Scientist: The target is an acyl carrier protein from Paenibacillus: MTEEQVKEKLRAIISEAIEIDEFDDNDEFIRDLGVDSMMTIEIVSRIEKAFKVTIPENSLSEFRDLQHTSRAMSIILKQHELVK

The starting nanobody is: DVQLVESGGGLVQAGGSLRVSCAASGRTDSTNAYGWFRQAPGKEREFVAAIDSSDGSTYYADSVKGRFTISRDSAKNTVYLQMNSLKPEDTAVYYCAAVVIRWDESLGHDVPSMYWGQGTQVTVSS

This is the structural model for those sequences.
Amino acid sequence: MTEEQVKEKLRAIISEAIEIDEFDDNDEFIRDLGVDSMMTIEIVSRIEKAFKVTIPENSLSEFRDLQHTSRAMSIILKQHELVK
Amino acid sequence: DVQLVESGGGLVQAGGSLRVSCAASGRTDSTNAYGWFRQAPGKEREFVAAIDSSDGSTYYADSVKGRFTISRDSAKNTVYLQMNSLKPEDTAVYYCAAVVIRWDESLGHDVPSMYWGQGTQVTVSS
């Protein structure tokens, strides 16, 4: 998957979880979009299911907005592919 | 950071009950939510249940709703998953998770962190 394809798949997941149809790539999930701890659990769960990967414990600090999350996920997916 | 240790897994017959526990230690005073996930062989890890640390609200995956109950003993820093009416499809490693939302001074905003236990095996025989 390209980083843009990853971003759009993430946008759909996050949009459904937070119930906001449209948001900017640089809107911060917690500060701007109101993501809380329970939404974080839901978002992680949906991402892991959709991409069929386990998100490393230390990667969530990169999950501040859609742009940074897309970059982090692209790296996770590439690393997952290399160890297969 | 938060350390999580699951226990209470085992072998149980279909229709039976089992309770798994998650003992939390470390900086548990700032934990915002706890959750249970499970992973069956050859499958991705899936959400099971979650509990909000502040108001005690609970959420369940549709596949376990009505059968599983998440609860928390704040005095013991322990989270429980009571599993009733167990089915062979519930066979999995059950993982405890904790979510912490903290201000990160270097980034200048709040960030989520998620901590995981090592898991406990639950096996449901038919």
């Amino acid at each position: 998957m390209t980083e843009e394809q990853v971003k759009e798949k993430l946008r759909a997941i996050i949009s459904e979880a937070i119930e906001i149809d449209e948001f900017d790539d640089n809107d911060e999930f917690i500060r701007d979009l109101g993501v809380d701890s329970m939404m974080t659990i839901e978002i992680v769960s949906r991402i892991e299911k959709a991409f069929k990967v386990t998100i490393p414990e230390n990667s969530l600090s990169e999950f501040r907005d859609l742009q940074h999350t897309s970059r982090a996920m692209s790296i996770i997916l590439k690393q997952h592919e290399l160890v297969k | 950071d938060v350390q999580l240790v699951e226990s209470g897994g085992g072998l149980v017959q279909a229709g039976g009950s089992l309770r798994v526990s998650c003992a939390a230690s470390g900086r548990t005073d700032s934990t915002n939510a706890y959750g249970w996930f499970r992973q069956a062989p050859g499958k991705e890890r899936e959400f099971v249940a979650a509990i909000d640390s502040s108001d005690g609200s609970t959420y369940y995956a549709d596949s376990v709703k009505g059968r599983f109950t998440i609860s928390r003993d704040s005095a013991k820093n322990t989270v429980y998953l009571q599993m009733n009416s167990l089915k062979p499809e519930d066979t999995a490693v059950y993982y405890c998770a904790a979510v912490v939302i903290r201000w990160d001074e270097s980034l200048g905003h709040d960030v989520p962190s998620m901590y995981w236990g090592q898991g406990t095996q639950v096996t449901v025989s038919s």

How does it sit, numbering each chain sequentially rather than by antibody convention?

Colleague: Mostly against helices. Binder Ala50 and Val99 meet a target patch around Met38 and Ile41, while CDR3 also reaches target Ile30, Val44 and Leu60. In the framework, Phe37 and Phe47 cover target Ile41, and Arg45 forms a salt bridge with target Glu48. These structures and all the binding effects, however plausible, are computed rather than measured.

Scientist: Binder Val99 touches target Ser37, Thr40 and Ile41, and binder Ile101 touches target Ile30, Asp36 and Ser37. Is V99I/I101L predicted to bind worse?

Colleague: Yes, worse. Ile99 keeps the same partners, but Leu101 loses target Ile30. That lost hydrophobic contact may matter, though neither edit is isolated.

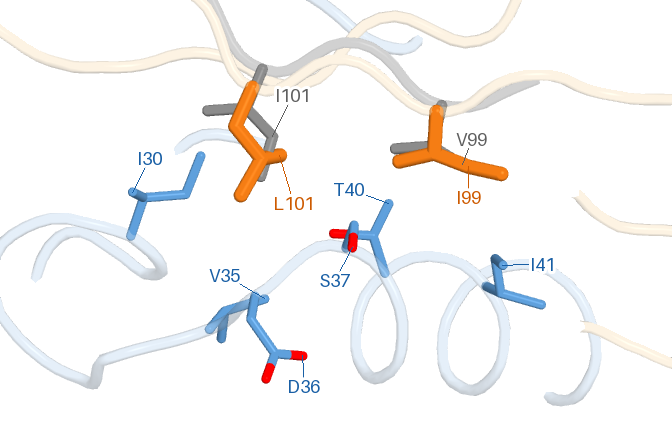
V99I/I101L near target Ile30, Ser37 and Ile41, with old side chains gray, new ones orange and target residues blue. Only one of the repeated predictions is pictured each time, with dashes for its possible hydrogen bonds; the text goes by what most predictions agree on, which may be fewer bonds.

Scientist: V99W/M114L replaces that valine and binder Met114, which lies against target Val44 and Leu60. Would the modelled hold be firmer?

Colleague: No, far less firm, with no reliable placement. Tryptophan may be too bulky here, or losing methionine may hurt.

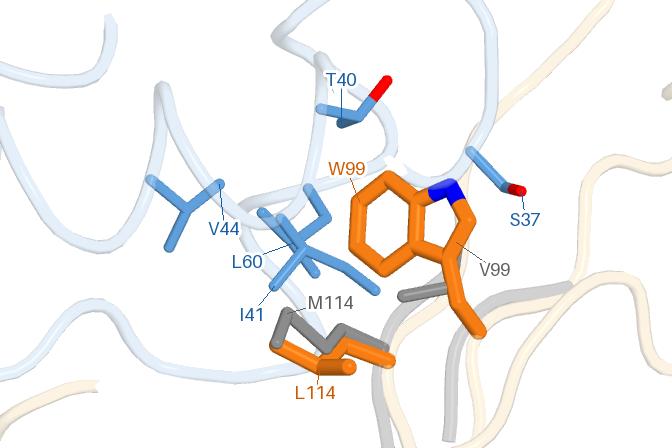
V99W/M114L near target Thr40, Ile41, Val44 and Leu60.

Scientist: In the binder, Asp29 has no steady contact, Asp110 touches target Ile30, and Pro112 grazes the surface around target Leu60. Does D29S/D110P/P112A show enhanced predicted affinity?

Colleague: Yes, enhanced, making it the incumbent, the design we build on. Pro110 meets target Ile30 and Arg31, Ala112 still only grazes, and Ser29 stays free. Proline's nonpolar ring may suit the isoleucine and steady the loop, but the credit belongs to the set.

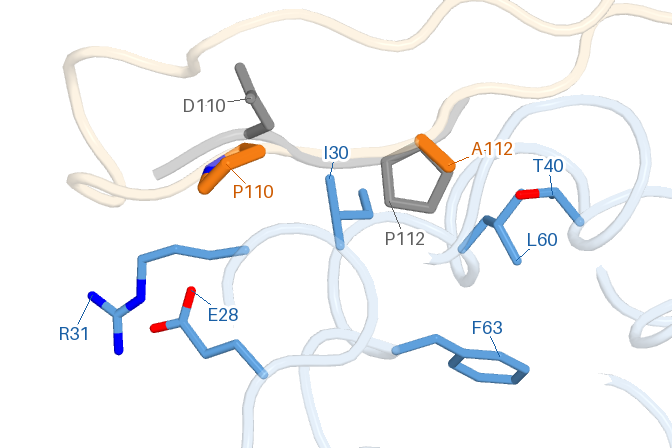
D110P and P112A near target Ile30, Arg31 and Leu60.

Scientist: Binder Ala50 rests on target Met38 and Ile41, a pair that binder Tyr34 and Ile51 only skirt. Suppose Y34H/A50E/I51M were present. Would we expect a poorer binder?

Colleague: Yes, a far poorer one, without a convincing bound position. Burying glutamate's charge against hydrophobic side chains is a plausible cause.

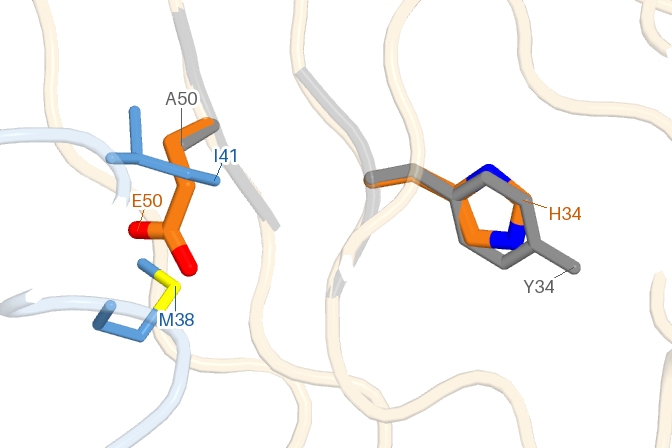
Y34H and A50E laid onto the incumbent's pose, near target Met38 and Ile41.

Scientist: Is A50V alone, against that same pair, going to bind worse in the predictions?

Colleague: Yes, far worse. Valine still touches both, so hydrophobicity alone seems insufficient. Its branches probably crowd a space that fits a methyl group.

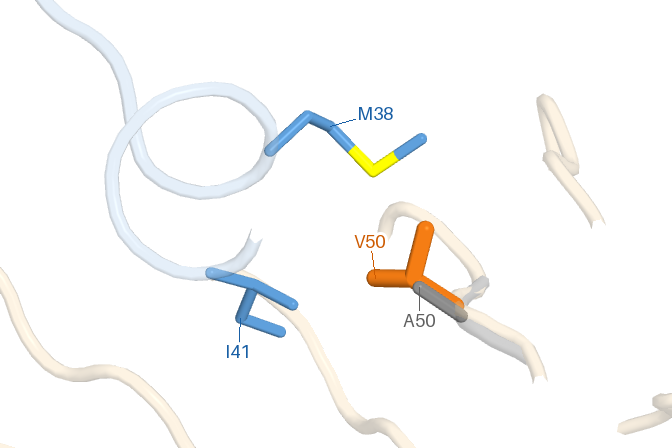
A50V beside target Met38 and Ile41.

Scientist: Binder Tyr34 brushes target Ile41, and binder Ser57 brushes target Met38. With Y34F/S57L, would the predicted grip be firmer?

Colleague: No, about as firm, so the incumbent stays. Phe34 keeps its light touch, and Leu57 has no steady partner. Contacts with target Arg31 and Arg64 shuffle among CDR3 residues without evident benefit.

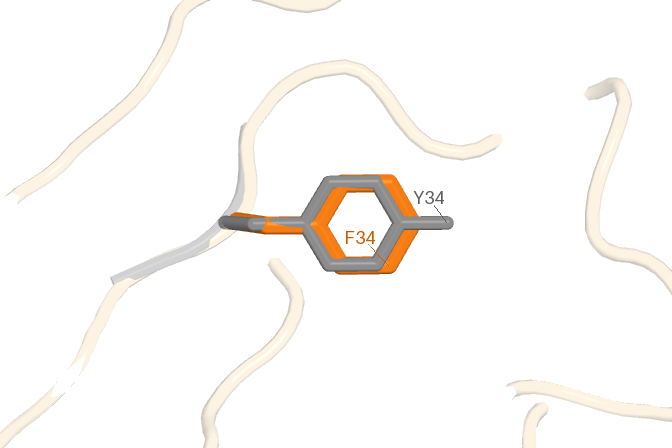
Y34F, with no target residue close enough to draw.

Scientist: Binder Trp103 has no steady contact, and binder Ser113 skims target Leu60. Does W103Y/S113Y enhance computed affinity over the incumbent?

Colleague: Yes, and both edits carry forward. Tyr103 brushes target Arg31, Tyr113 has no lasting partner, and binder Glu44 gains a contact with target Lys52. These small shifts don't clearly explain the gain.

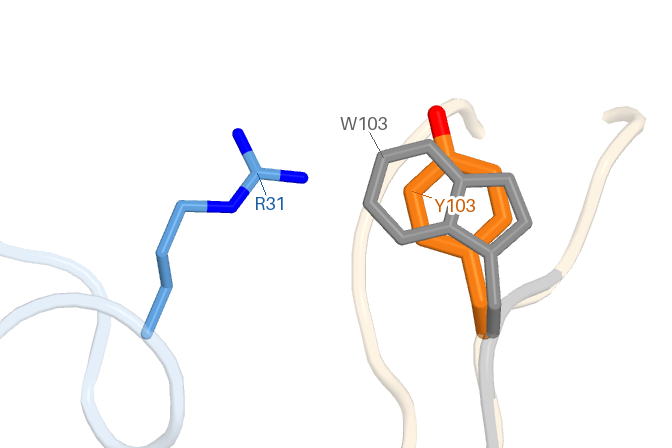
W103Y beside target Arg31.

Scientist: Binder Asp52 meets target Met38, binder Val111 meets target Ser61, and binder Met114 spans target Val44 and Leu60. Suppose we had D52V/V111L/M114V. Is a poorer binder predicted?

Colleague: Yes, a far poorer one, with no trustworthy pose. Valine may lack methionine's reach, though the other edits could contribute.

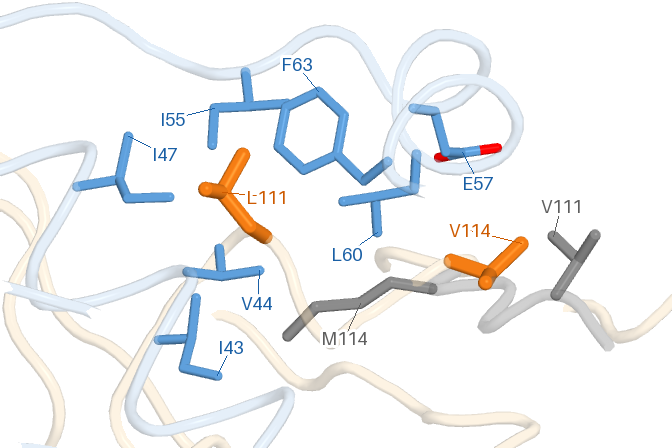
V111L and M114V laid onto the incumbent's pose, near target Val44, Glu57 and Leu60.

Scientist: Binder Ala33 sits against target Ser37, and binder Tyr59 against target Met38. Is A33K/Y59H expected to bind worse?

Colleague: Yes, far worse, and its placement is uncertain. Lysine may not fit alanine's space, and histidine may cover the methionine less well.

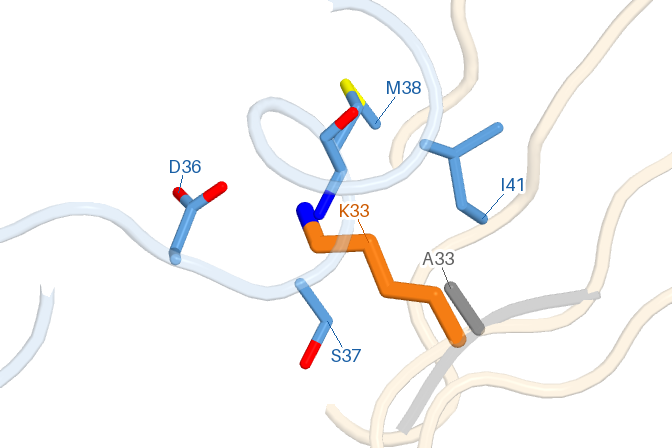
A33K near target Asp36, Ser37 and Met38.

Scientist: Binder Gly35 grazes target Ile41, and binder Gly108 makes a backbone hydrogen bond to target Arg31. Would G35N/G108D/M114I, which also replaces the methionine on target Val44 and Leu60, give a firmer modelled hold?

Colleague: No, a far weaker one, with no dependable pose. The glycines may allow close packing or backbone turns that larger residues resist, and losing methionine is again a suspect.

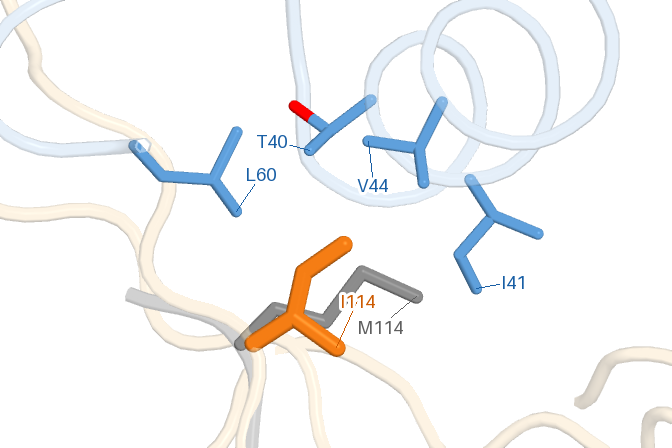
M114I laid onto the incumbent's pose, near target Val44 and Leu60.

Scientist: Binder Tyr103 only brushes target Arg31. Does Y103D show enhanced predicted affinity?

Colleague: No, greatly diminished, and the mutant cannot be placed reliably. A nearby arginine doesn't guarantee that an acid helps. Tryptophan and tyrosine are both tolerated here, so an aromatic ring may support the loop's shape.

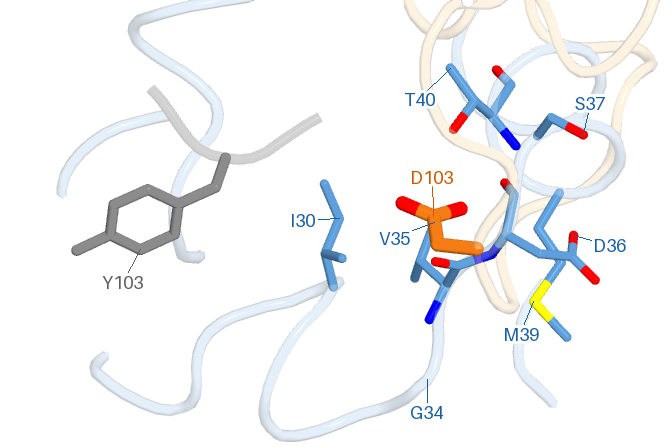
Y103D laid onto the incumbent's pose, near target Ile30, Asp36 and Ser37.

Scientist: Binder Gly56 has no steady target partner. Suppose G56D were present. Would the predicted binding be poorer?

Colleague: No, about as good, and the incumbent stays. Asp56 also lacks a partner, which probably explains the tolerance. Binder Glu44 loses target Lys52 at no apparent cost.

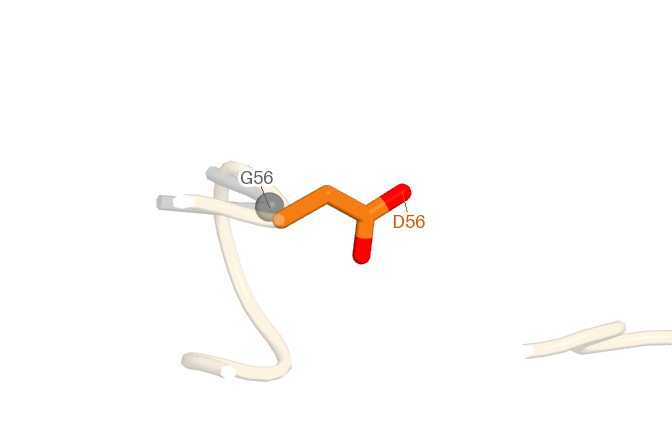
G56D, with no target residue near enough to show.

Scientist: Binder Asp52 touches target Met38, and binder Pro110 touches target Ile30 and Arg31. Is D52T/P110V predicted to bind worse?

Colleague: No, about equally, and it isn't kept. Thr52 retains the methionine and Val110 the isoleucine, although Val110 misses the arginine and binder Ala33 loses target Ser37. Preserving the hydrophobic contacts may be enough.

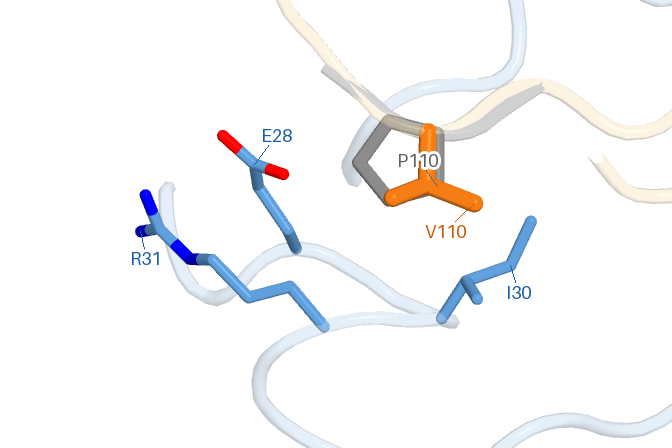
P110V near target Glu28, Ile30 and Arg31.

Scientist: Binder Thr31, in CDR1, makes no lasting target contact. With T31I, would the computed hold be firmer?

Colleague: Yes, firmer, and this becomes the incumbent. Ile31 has no steady partner either, and binder Glu44 loses target Lys52, so the contacts don't explain it.

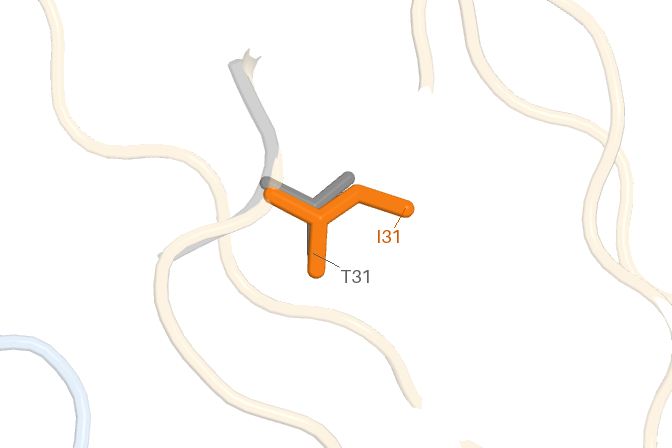
T31I, with no target residue close enough to draw.

Scientist: Binder Ala50 rests on target Met38 and Ile41, and binder Ile101 on target Ile30, Asp36 and Ser37. Does A50G/I101L enhance predicted affinity?

Colleague: No, it is diminished. Gly50 only grazes target Met38, and Leu101 again misses target Ile30. Binder Asp52 and Ala112 also lose target Met38 and Thr40, respectively. Glycine probably leaves a gap, while leucine may branch in the wrong place.

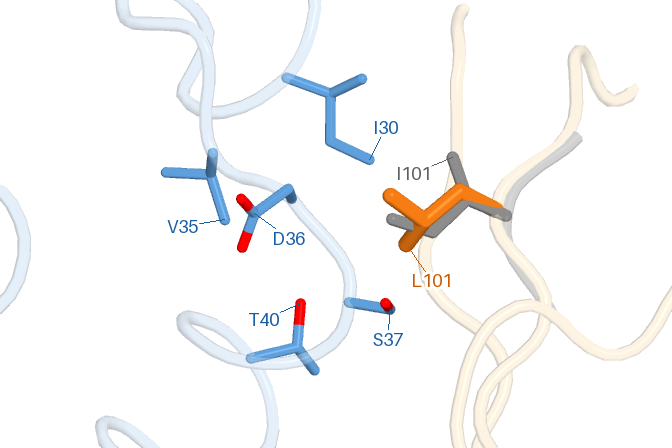
I101L near target Ile30, Asp36 and Ser37.

Scientist: Suppose V99A/Y103L/P110K replaced the valine on target Ser37, Thr40 and Ile41, the tyrosine brushing target Arg31, and the proline on target Ile30 and Arg31. Would we expect a poorer binder?

Colleague: Yes, a far poorer one, lacking a credible pose. Alanine may underfill its site, leucine removes the aromatic ring, and lysine could repel the arginine. Their effects can't be separated.

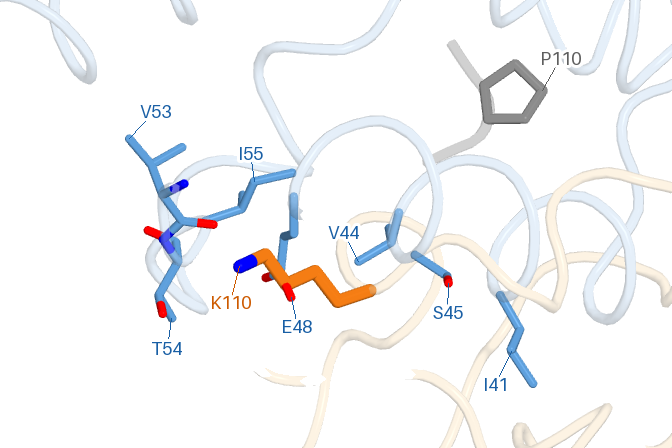
P110K laid onto the incumbent's pose, with target Ile41, Val44 and Glu48.

Scientist: Which design is best overall?

Colleague: The one carrying D29S/T31I/W103Y/D110P/P112A/S113Y. Its interface is confidently modelled, and it is predicted to bind far better than the start: DVQLVESGGGLVQAGGSLRVSCAASGRTSSINAYGWFRQAPGKEREFVAAIDSSDGSTYYADSVKGRFTISRDSAKNTVYLQMNSLKPEDTAVYYCAAVVIRYDESLGHPVAYMYWGQGTQVTVSS

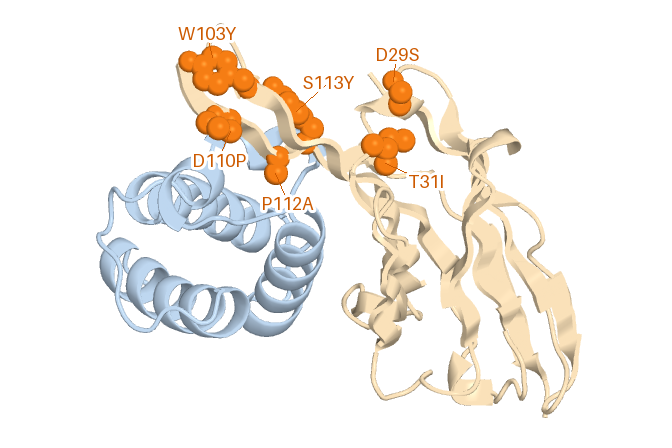
The whole final complex, with the target pale blue, the binder pale orange and side chains that differ from the start as orange spheres.

Scientist: What does this target want from a binder?

Colleague: The predictions favor snug, mostly nonpolar cover for target Met38 and Ile41. The binder supplies it with small Ala33 and Ala50, medium-sized Val99, and aromatic Phe37, Phe47 and Tyr59. They also favor keeping binder Ile101 on target Ile30, binder Met114 on target Val44 and Leu60, and binder Gly108 bonded to target Arg31, though that evidence comes from combined edits. The salt bridge from binder Arg45 persists, untested.

At the binder's rim, they favor an aromatic at 103 and isoleucine at 31, and accept proline or valine at 110. The gains come from mutants that leave the central contacts intact. Avoid charge, extra bulk or gaps in that center, especially at binder position 50.